Nanobody mutations against a PqqD family chaperone

The target is the PqqD family peptide modification chaperone from Hydrocarboniphaga: MQDFEPGAARGLLRLAQGYKVIAAKRSLSGPGGMIPVNELGLAILNLCNGTLDAQGIESRVRGQFGGSTQDLEEFIGALKTRGWISCD

The starting nanobody, numbered sequentially along its chain, is: QVQLQESGGGLVQAGGSLRLSCAASGTTISGREMGWYRQAPGKEREFVAAIFRGGSTNYADSVKGRFTISRDNAKNTVYLQMNSLKPEDTAVYYCAVEGGKGTHIGLPDYWGQGTQVTVSS

Modelled complex:
Amino acid sequence: MQDFEPGAARGLLRLAQGYKVIAAKRSLSGPGGMIPVNELGLAILNLCNGTLDAQGIESRVRGQFGGSTQDLEEFIGALKTRGWISCD
Amino acid sequence: QVQLQESGGGLVQAGGSLRLSCAASGTTISGREMGWYRQAPGKEREFVAAIFRGGSTNYADSVKGRFTISRDNAKNTVYLQMNSLKPEDTAVYYCAVEGGKGTHIGLPDYWGQGTQVTVSS
């Protein structure tokens, strides 16, 4: 089993502990309450299930939603910085 | 600078109807996903309805069949037609532009100030 190397910009993404997607409310639930998301955000968060790295998530959502690679990378980075998702 | 102004709220009896309007300035709504959210006292803000650039719509389960989102691109305005209102629909209703760029591409980006809807039983 090969570990993900940070220099390859890879790592499997999952919702951080205490966070879950509430699809019926189009929101991310966390310790501080509910965070509204749009359809693209919902799709990205649903893919944060421990099976895809950032590039894999971006590839899946770009075909359906569009958006530049830079914008998607910045958004996923913000999710990590805010502690809403974690990297395995 | 994007600004959203909601109007059309008020007091209505259960079973009644209201139509909310959201006039936008500083952006053209035809190229944007637009949404309505609501927040009851002591509760979290929740999704109500969205309209996408191509005109398709999505609704929270609690409002399906009763509420209709629409837009008039010539007036740069989004609407929420609310029928068969219930006391549980009582809330401040907010209009939103659903996405920005960069770190906000997956989140609602701009919000209006809200309009109060009160449904009496």

All structures and effects on binding described here are computed predictions, not laboratory measurements.

1. Tried Thr103Tyr, Gly106Phe and Pro108Glu in CDR3; binding drops sharply, per model. In the starting design, which is the baseline, Thr103 rests on target Glu74 and Ala78, Gly106 forms a backbone-to-backbone hydrogen bond with target Asn38, and Pro108 lies against target Pro36 and Val37. The candidate has no reliable docked structure. Crowding by the new rings or a charge on a nonpolar patch could be responsible, and the mutations are dropped.

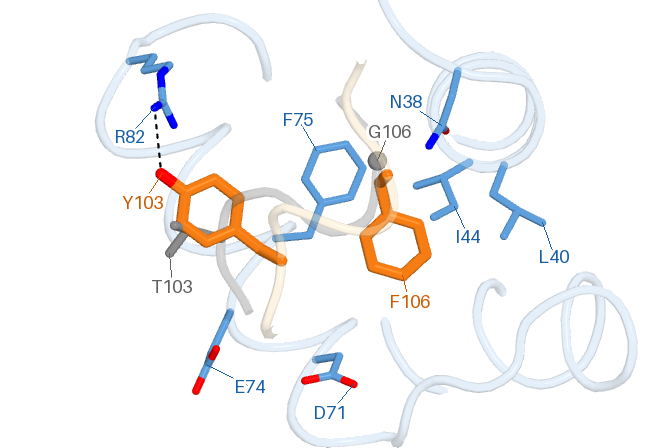
Gly106Phe and Thr103Tyr with target Asn38, Glu74 and Phe75, showing old side chains in gray, new ones in orange and target residues in blue. In every panel, a dashed line is a polar contact in that particular model; the discussion ignores those that don't recur across predictions.

2. The model says Thr103Ser leaves the interface about as strong as the baseline's. Serine lacks threonine's methyl group and only grazes target Glu74, Phe75 and Ala78, so the closer packing of threonine appears to add little. The baseline is unchanged.

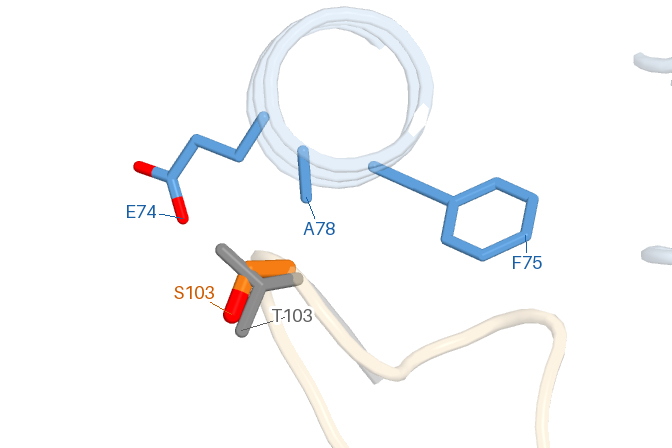
Thr103Ser with target Glu74, Phe75 and Ala78.

3. Here Ile105Val, Leu107Pro and Pro108Phe, all in CDR3, greatly lower predicted binding. Baseline Ile105 fits against target Leu40, Asp71 and Phe75 while its backbone bonds to target Asn38, and Leu107 sits on target Val37, Phe75 and Trp84. The candidate cannot be placed with confidence. Shortening one hydrophobic anchor and constraining the backbone at the other plausibly spoils the fit, though the ring at 108 may also contribute. None is kept.

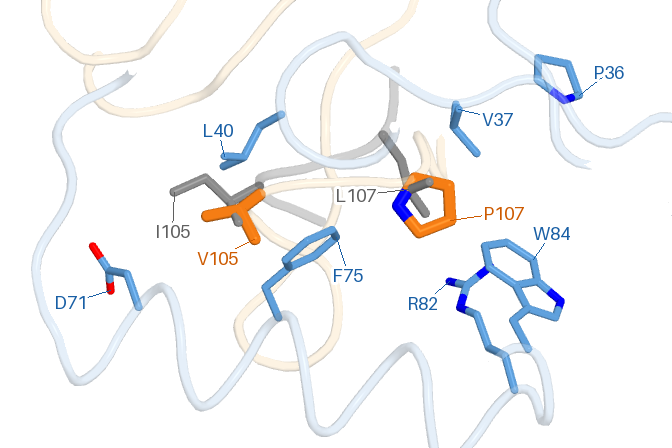
Leu107Pro and Ile105Val with target Val37, Leu40, Phe75 and Trp84.

4. Seemingly, the Phe52Pro, Gly99Arg and Gly102Thr candidate's predicted affinity is far below the baseline's. Before mutation, Phe52 in CDR2 leans on target Glu39. In CDR3, Gly99 skims target Asn38 and the Gly102 backbone bonds to target Asp71. No dependable binding mode emerges. Replacing glycines may restrict the shape of CDR3, and proline may distort CDR2. The baseline stands.

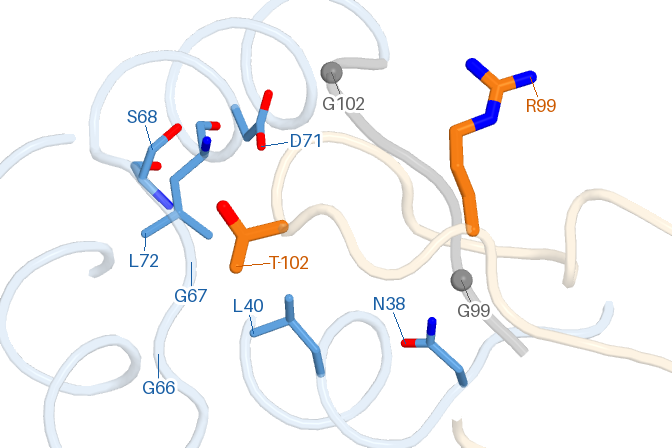
Gly102Thr and Gly99Arg, overlaid on the baseline pose, with target Asn38 and Asp71.

5. The computed outcome of Arg53Ser, Ile105Ala and Leu107Trp is a strongly destabilized complex, with no trustworthy pose. Arg53 in CDR2 has no lasting target contact to lose, so suspicion falls on the CDR3 pair. Alanine removes most of the side chain that meets target Leu40 and Phe75, and tryptophan may be too large for leucine's place beside target Trp84. The candidate is discarded.

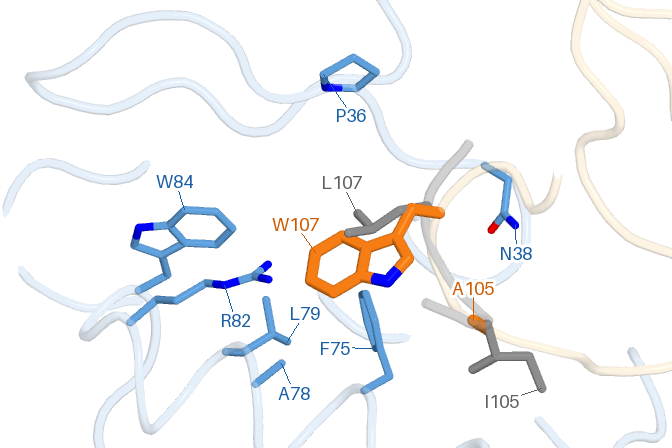
Leu107Trp and Ile105Ala with target Phe75, Leu79 and Trp84.

6. Tried Phe52Lys, Asn58Asp and Thr103Ser; binding rises, per model. In CDR2, Lys52 replaces simple packing on target Glu39 with a salt bridge. Asp58 gives up asparagine's hydrogen bond to that glutamate and forms a salt bridge with target Arg26. There are costs: binder Asp58 and Glu33 sit near the like charge of target Glu39, binder Tyr37 loses its hydrogen bond to target Arg26, and binder Glu98 stops packing on target Asn38. Since Thr103Ser was neutral alone, the gain probably comes from the CDR2 pair matching the target's charges. This candidate becomes the baseline.

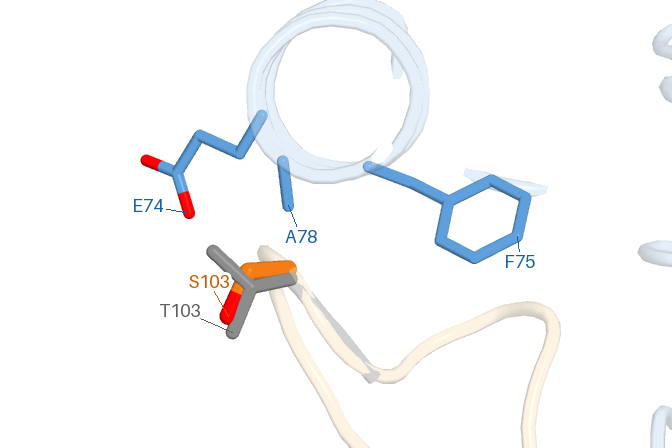
Thr103Ser with target residues Glu74, Phe75 and Ala78.

7. The model says Ala50Gly, Glu98Val and Gly102Ser severely weaken the interface. In the baseline, Ala50 in CDR2 brushes target Arg26, Glu98 in CDR3 forms a salt bridge with that arginine and a backbone bond to target Asn38, and Gly102 bonds to target Asp71. Valine cannot preserve the salt bridge, and serine may limit the loop's flexibility. With no credible pose, these explanations remain tentative. The mutations are not retained.

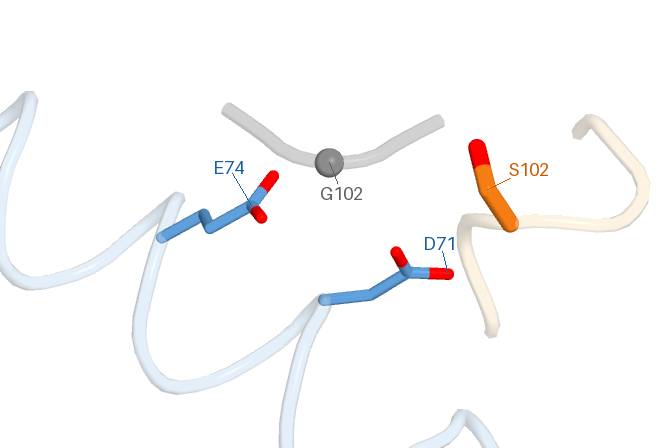
Gly102Ser, overlaid on the baseline pose, with target Asp71 and Glu74.

8. Here Lys52Asp, Asp58Lys and Glu98Thr lower predicted binding. With the CDR2 charges swapped, Lys58 takes over the salt bridge to target Glu39, while Asp52 finds no stable partner. Thr98 keeps the backbone bond to target Asn38, but neither 58 nor 98 now pairs with target Arg26. Framework Glu44 also loses its contacts with target Gly33 and Met34. The reduced charge pairing at target Arg26 is a likely cause, and the baseline stays.

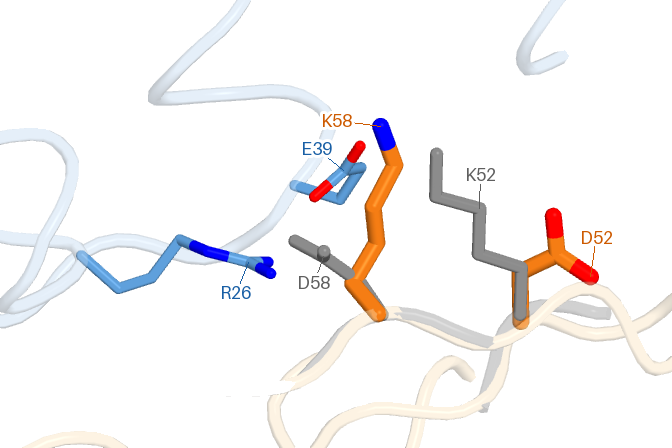
Asp58Lys and Lys52Asp with target Arg26 and Glu39, the baseline binder overlaid on the new pose.

9. Seemingly, the Pro108Tyr candidate's predicted affinity is higher than the baseline's. Tyrosine preserves proline's packing on target Pro36 and Val37 and extends it to target Asn38. Elsewhere, binder Tyr37 gains a hydrogen bond to the backbone of target Arg26 and binder Ser103 settles against target Glu74, although binder Glu44 leaves target Gly33. This single mutation accounts for the improvement, probably because the broad ring covers more of the strand and adjoining loop. It is carried into the baseline.

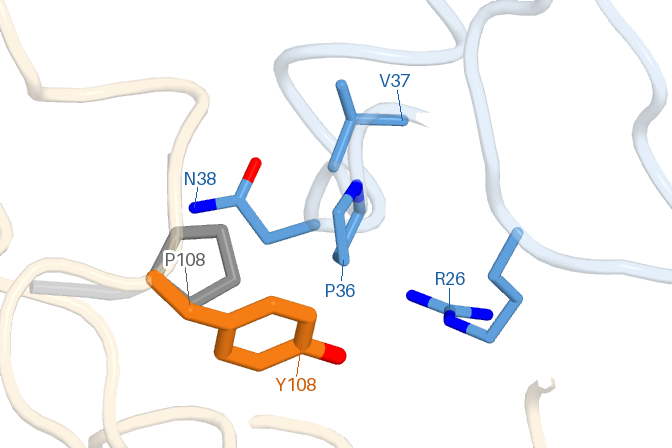
Pro108Tyr with target Arg26, Pro36, Val37 and Asn38.

10. The computed outcome of Gly102Phe, Ser103Val and Gly106Tyr is a much less stable complex. Phe102 loses the backbone bond to target Asp71, and Val103 makes only faint contact with target Glu74. Tyr106 packs on target Phe75 but forfeits the backbone pairing with target Asn38. Binder Ile105 no longer reaches target Phe75, and binder His104 loses its hydrogen bond to target Arg82. The larger side chains appear to unseat CDR3, so the baseline is retained.

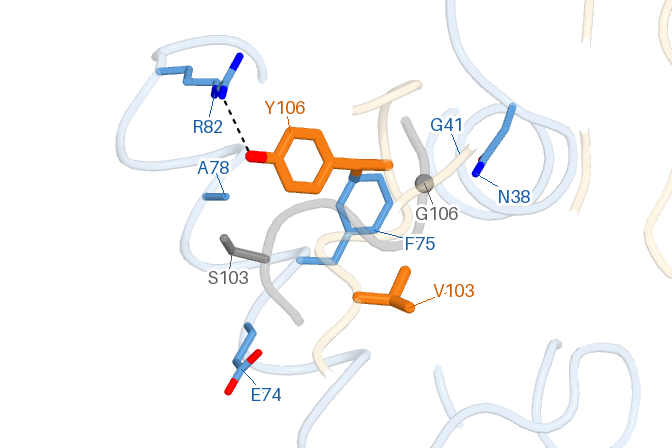
Gly106Tyr and Ser103Val with target Asn38, Glu74, Phe75 and Arg82.

11. Tried Ala50Pro, Ser103Thr and Tyr108Lys; binding drops steeply, per model, and the docking is uncertain. Baseline Ala50 now packs on target Arg26, and proline could distort the backbone there. Lysine removes the ring covering target Pro36, Val37 and Asn38 and brings a positive charge toward target Arg26. Threonine at 103 was tolerated earlier, making it the least likely cause. Nothing is carried forward.

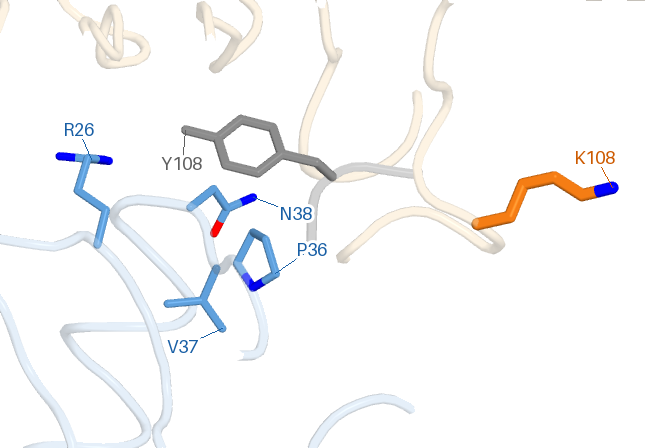
Tyr108Lys, overlaid on the baseline pose, with target Arg26, Pro36, Val37 and Asn38.

12. The model says Arg32Lys, Met34Ser and His104Asp strengthen the interface. Binder positions 32 and 34, in CDR1, have no persistent target contact before or after. In CDR3, Asp104 turns histidine's hydrogen bond with target Arg82 into a salt bridge, and the backbone of binder Leu107 gains a hydrogen bond to target Asn38. The new charge pair is the most visible explanation, but indirect CDR1 effects cannot be excluded. All three mutations enter the baseline.

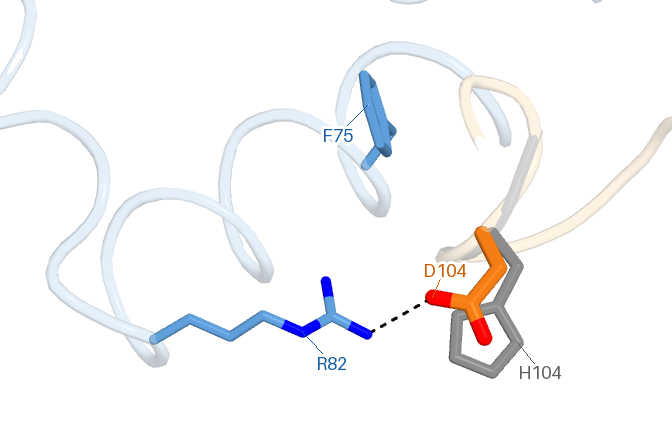
His104Asp with target Phe75 and Arg82.

13. Here Gly106Thr alone lowers predicted binding by a wide margin. Threonine keeps the backbone pairing with target Asn38 and adds packing on target Gly41. However, binder Gly102 and Ile105 lose their contacts with target Asp71, and binder Ser103 comes off target Glu74. A side chain here seems to lever the neighboring residues away from the helix, consistent with the poor results for candidates carrying phenylalanine or tyrosine at 106. The baseline keeps its glycine.

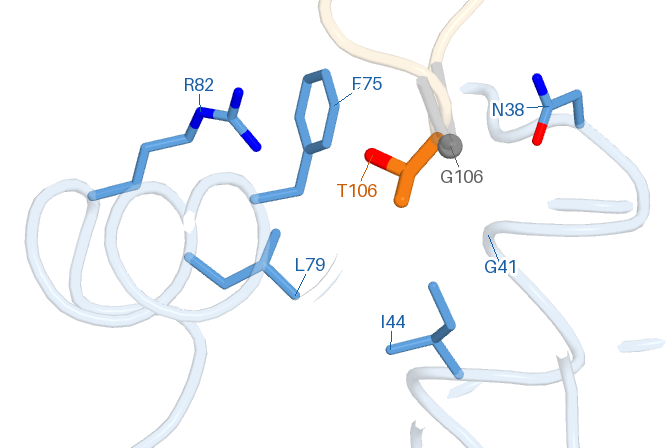
Gly106Thr with target Asn38, Gly41 and Phe75.

14. Seemingly, the Glu33His, Lys52Arg and Gly102Asn candidate's predicted affinity is much lower than the baseline's. In CDR1, His33 still touches target Asn38 and removes a like charge near target Glu39, but it loses glutamate's salt bridge with target Arg26 and hydrogen bond to the target Glu39 backbone. Arg52 keeps the salt bridge to target Glu39 without lysine's packing. Asn102 packs on and hydrogen bonds to target Asp71 and Glu74. Meanwhile binder Glu44, Ala50 and Leu107 lose contacts with target Met34, Arg26 and Asn38, respectively. These scattered losses apparently outweigh the local gain at 102, and the candidate is set aside.

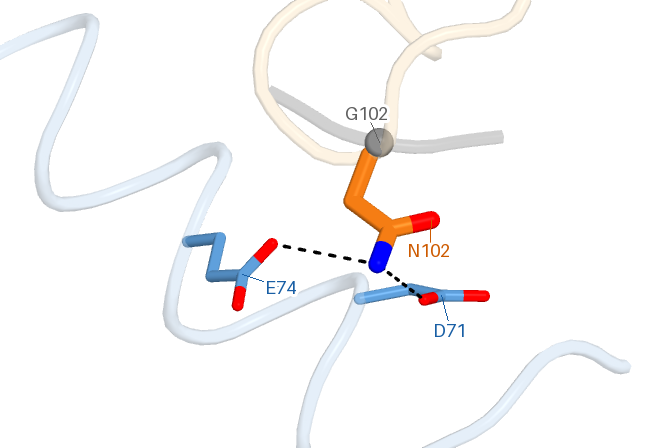
Gly102Asn with target Asp71 and Glu74.

15. The computed outcome of Ser103Glu, Asp104Glu and Gly106Asp is a heavily destabilized complex with no well-defined pose. Glu103 would put a negative charge where serine touches target Glu74, and the longer Glu104 might alter the salt bridge with target Arg82. Asp106 adds a side chain beside target Asn38, where threonine alone was already damaging. The baseline does not change.

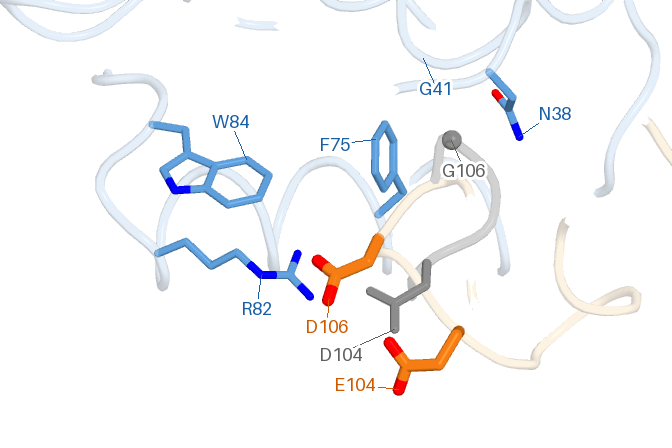
Gly106Asp and Asp104Glu, overlaid on the baseline pose, with target Asn38, Gly41 and Arg82.

16. Tried Gly54Ser, Asp58Asn and Ser103Thr; binding holds roughly steady, per model. Position 54 in CDR2 has no consistent target contact either way. Asn58 replaces the salt bridge to target Arg26 with a hydrogen bond, and Thr103 rests on target Glu74 as serine does. A neutral polar partner at 58 thus seems sufficient, which hints that Lys52 mattered more in candidate 6. The baseline remains.

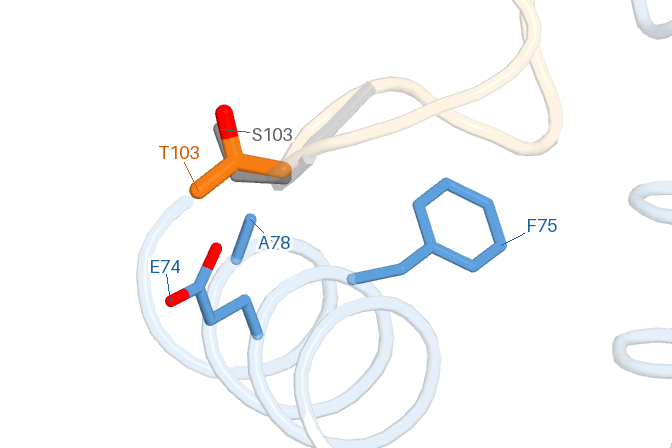
Ser103Thr with target Glu74, Phe75 and Ala78.

The best design is candidate 12, which carries Arg32Lys, Met34Ser, Phe52Lys, Asn58Asp, Thr103Ser, His104Asp and Pro108Tyr. It has a confidently modelled interface and is predicted to bind far better than the starting nanobody.

Its sequence is: QVQLQESGGGLVQAGGSLRLSCAASGTTISGKESGWYRQAPGKEREFVAAIKRGGSTDYADSVKGRFTISRDNAKNTVYLQMNSLKPEDTAVYYCAVEGGKGSDIGLYDYWGQGTQVTVSS

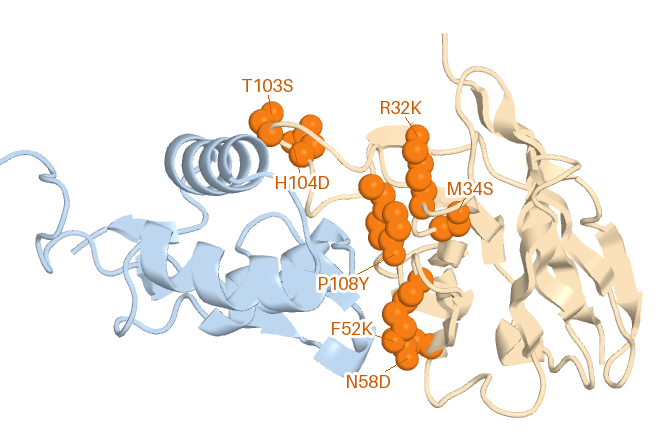
The whole final complex, with the target in pale blue, the binder in pale orange and side chains that differ from the start as orange spheres.

The predictions favor a CDR3 that lies close against the target, with the backbone of binder residues 105 to 107 hydrogen bonded to target Asn38. Glycine at 106 has the most direct support. Glycine at 102, bonded to target Asp71, also looks worth keeping, although it was only replaced alongside other mutations. The same caveat applies to Ile105 and Leu107, whose aliphatic side chains cover target Val37, Leu40, Phe75 and Trp84. Tyrosine is favored at 108, where in the final model it spans target Pro36 to Asn38 and hydrogen bonds to target Arg26. Binder framework residues Tyr37, Glu44, Phe47 and Trp111 extend the interface over target Lys25, Arg26, Met34 and Pro36.

Around this core, the predictions favor complementary charges: binder Lys52 for target Glu39, binder Asp104 for target Arg82, and binder Glu33 with either aspartate or asparagine at 58 for target Arg26. Binder Glu98, which ends up hydrogen bonded to target Asn38, is best left in place, and either serine or threonine suits 103. The changes to avoid are a side chain at 106 and, on the weaker evidence of combined mutations, a side chain at 102, resized anchors at 105 and 107, a charge at 108, proline at 50 or 52, and reversed charges at 52 and 58.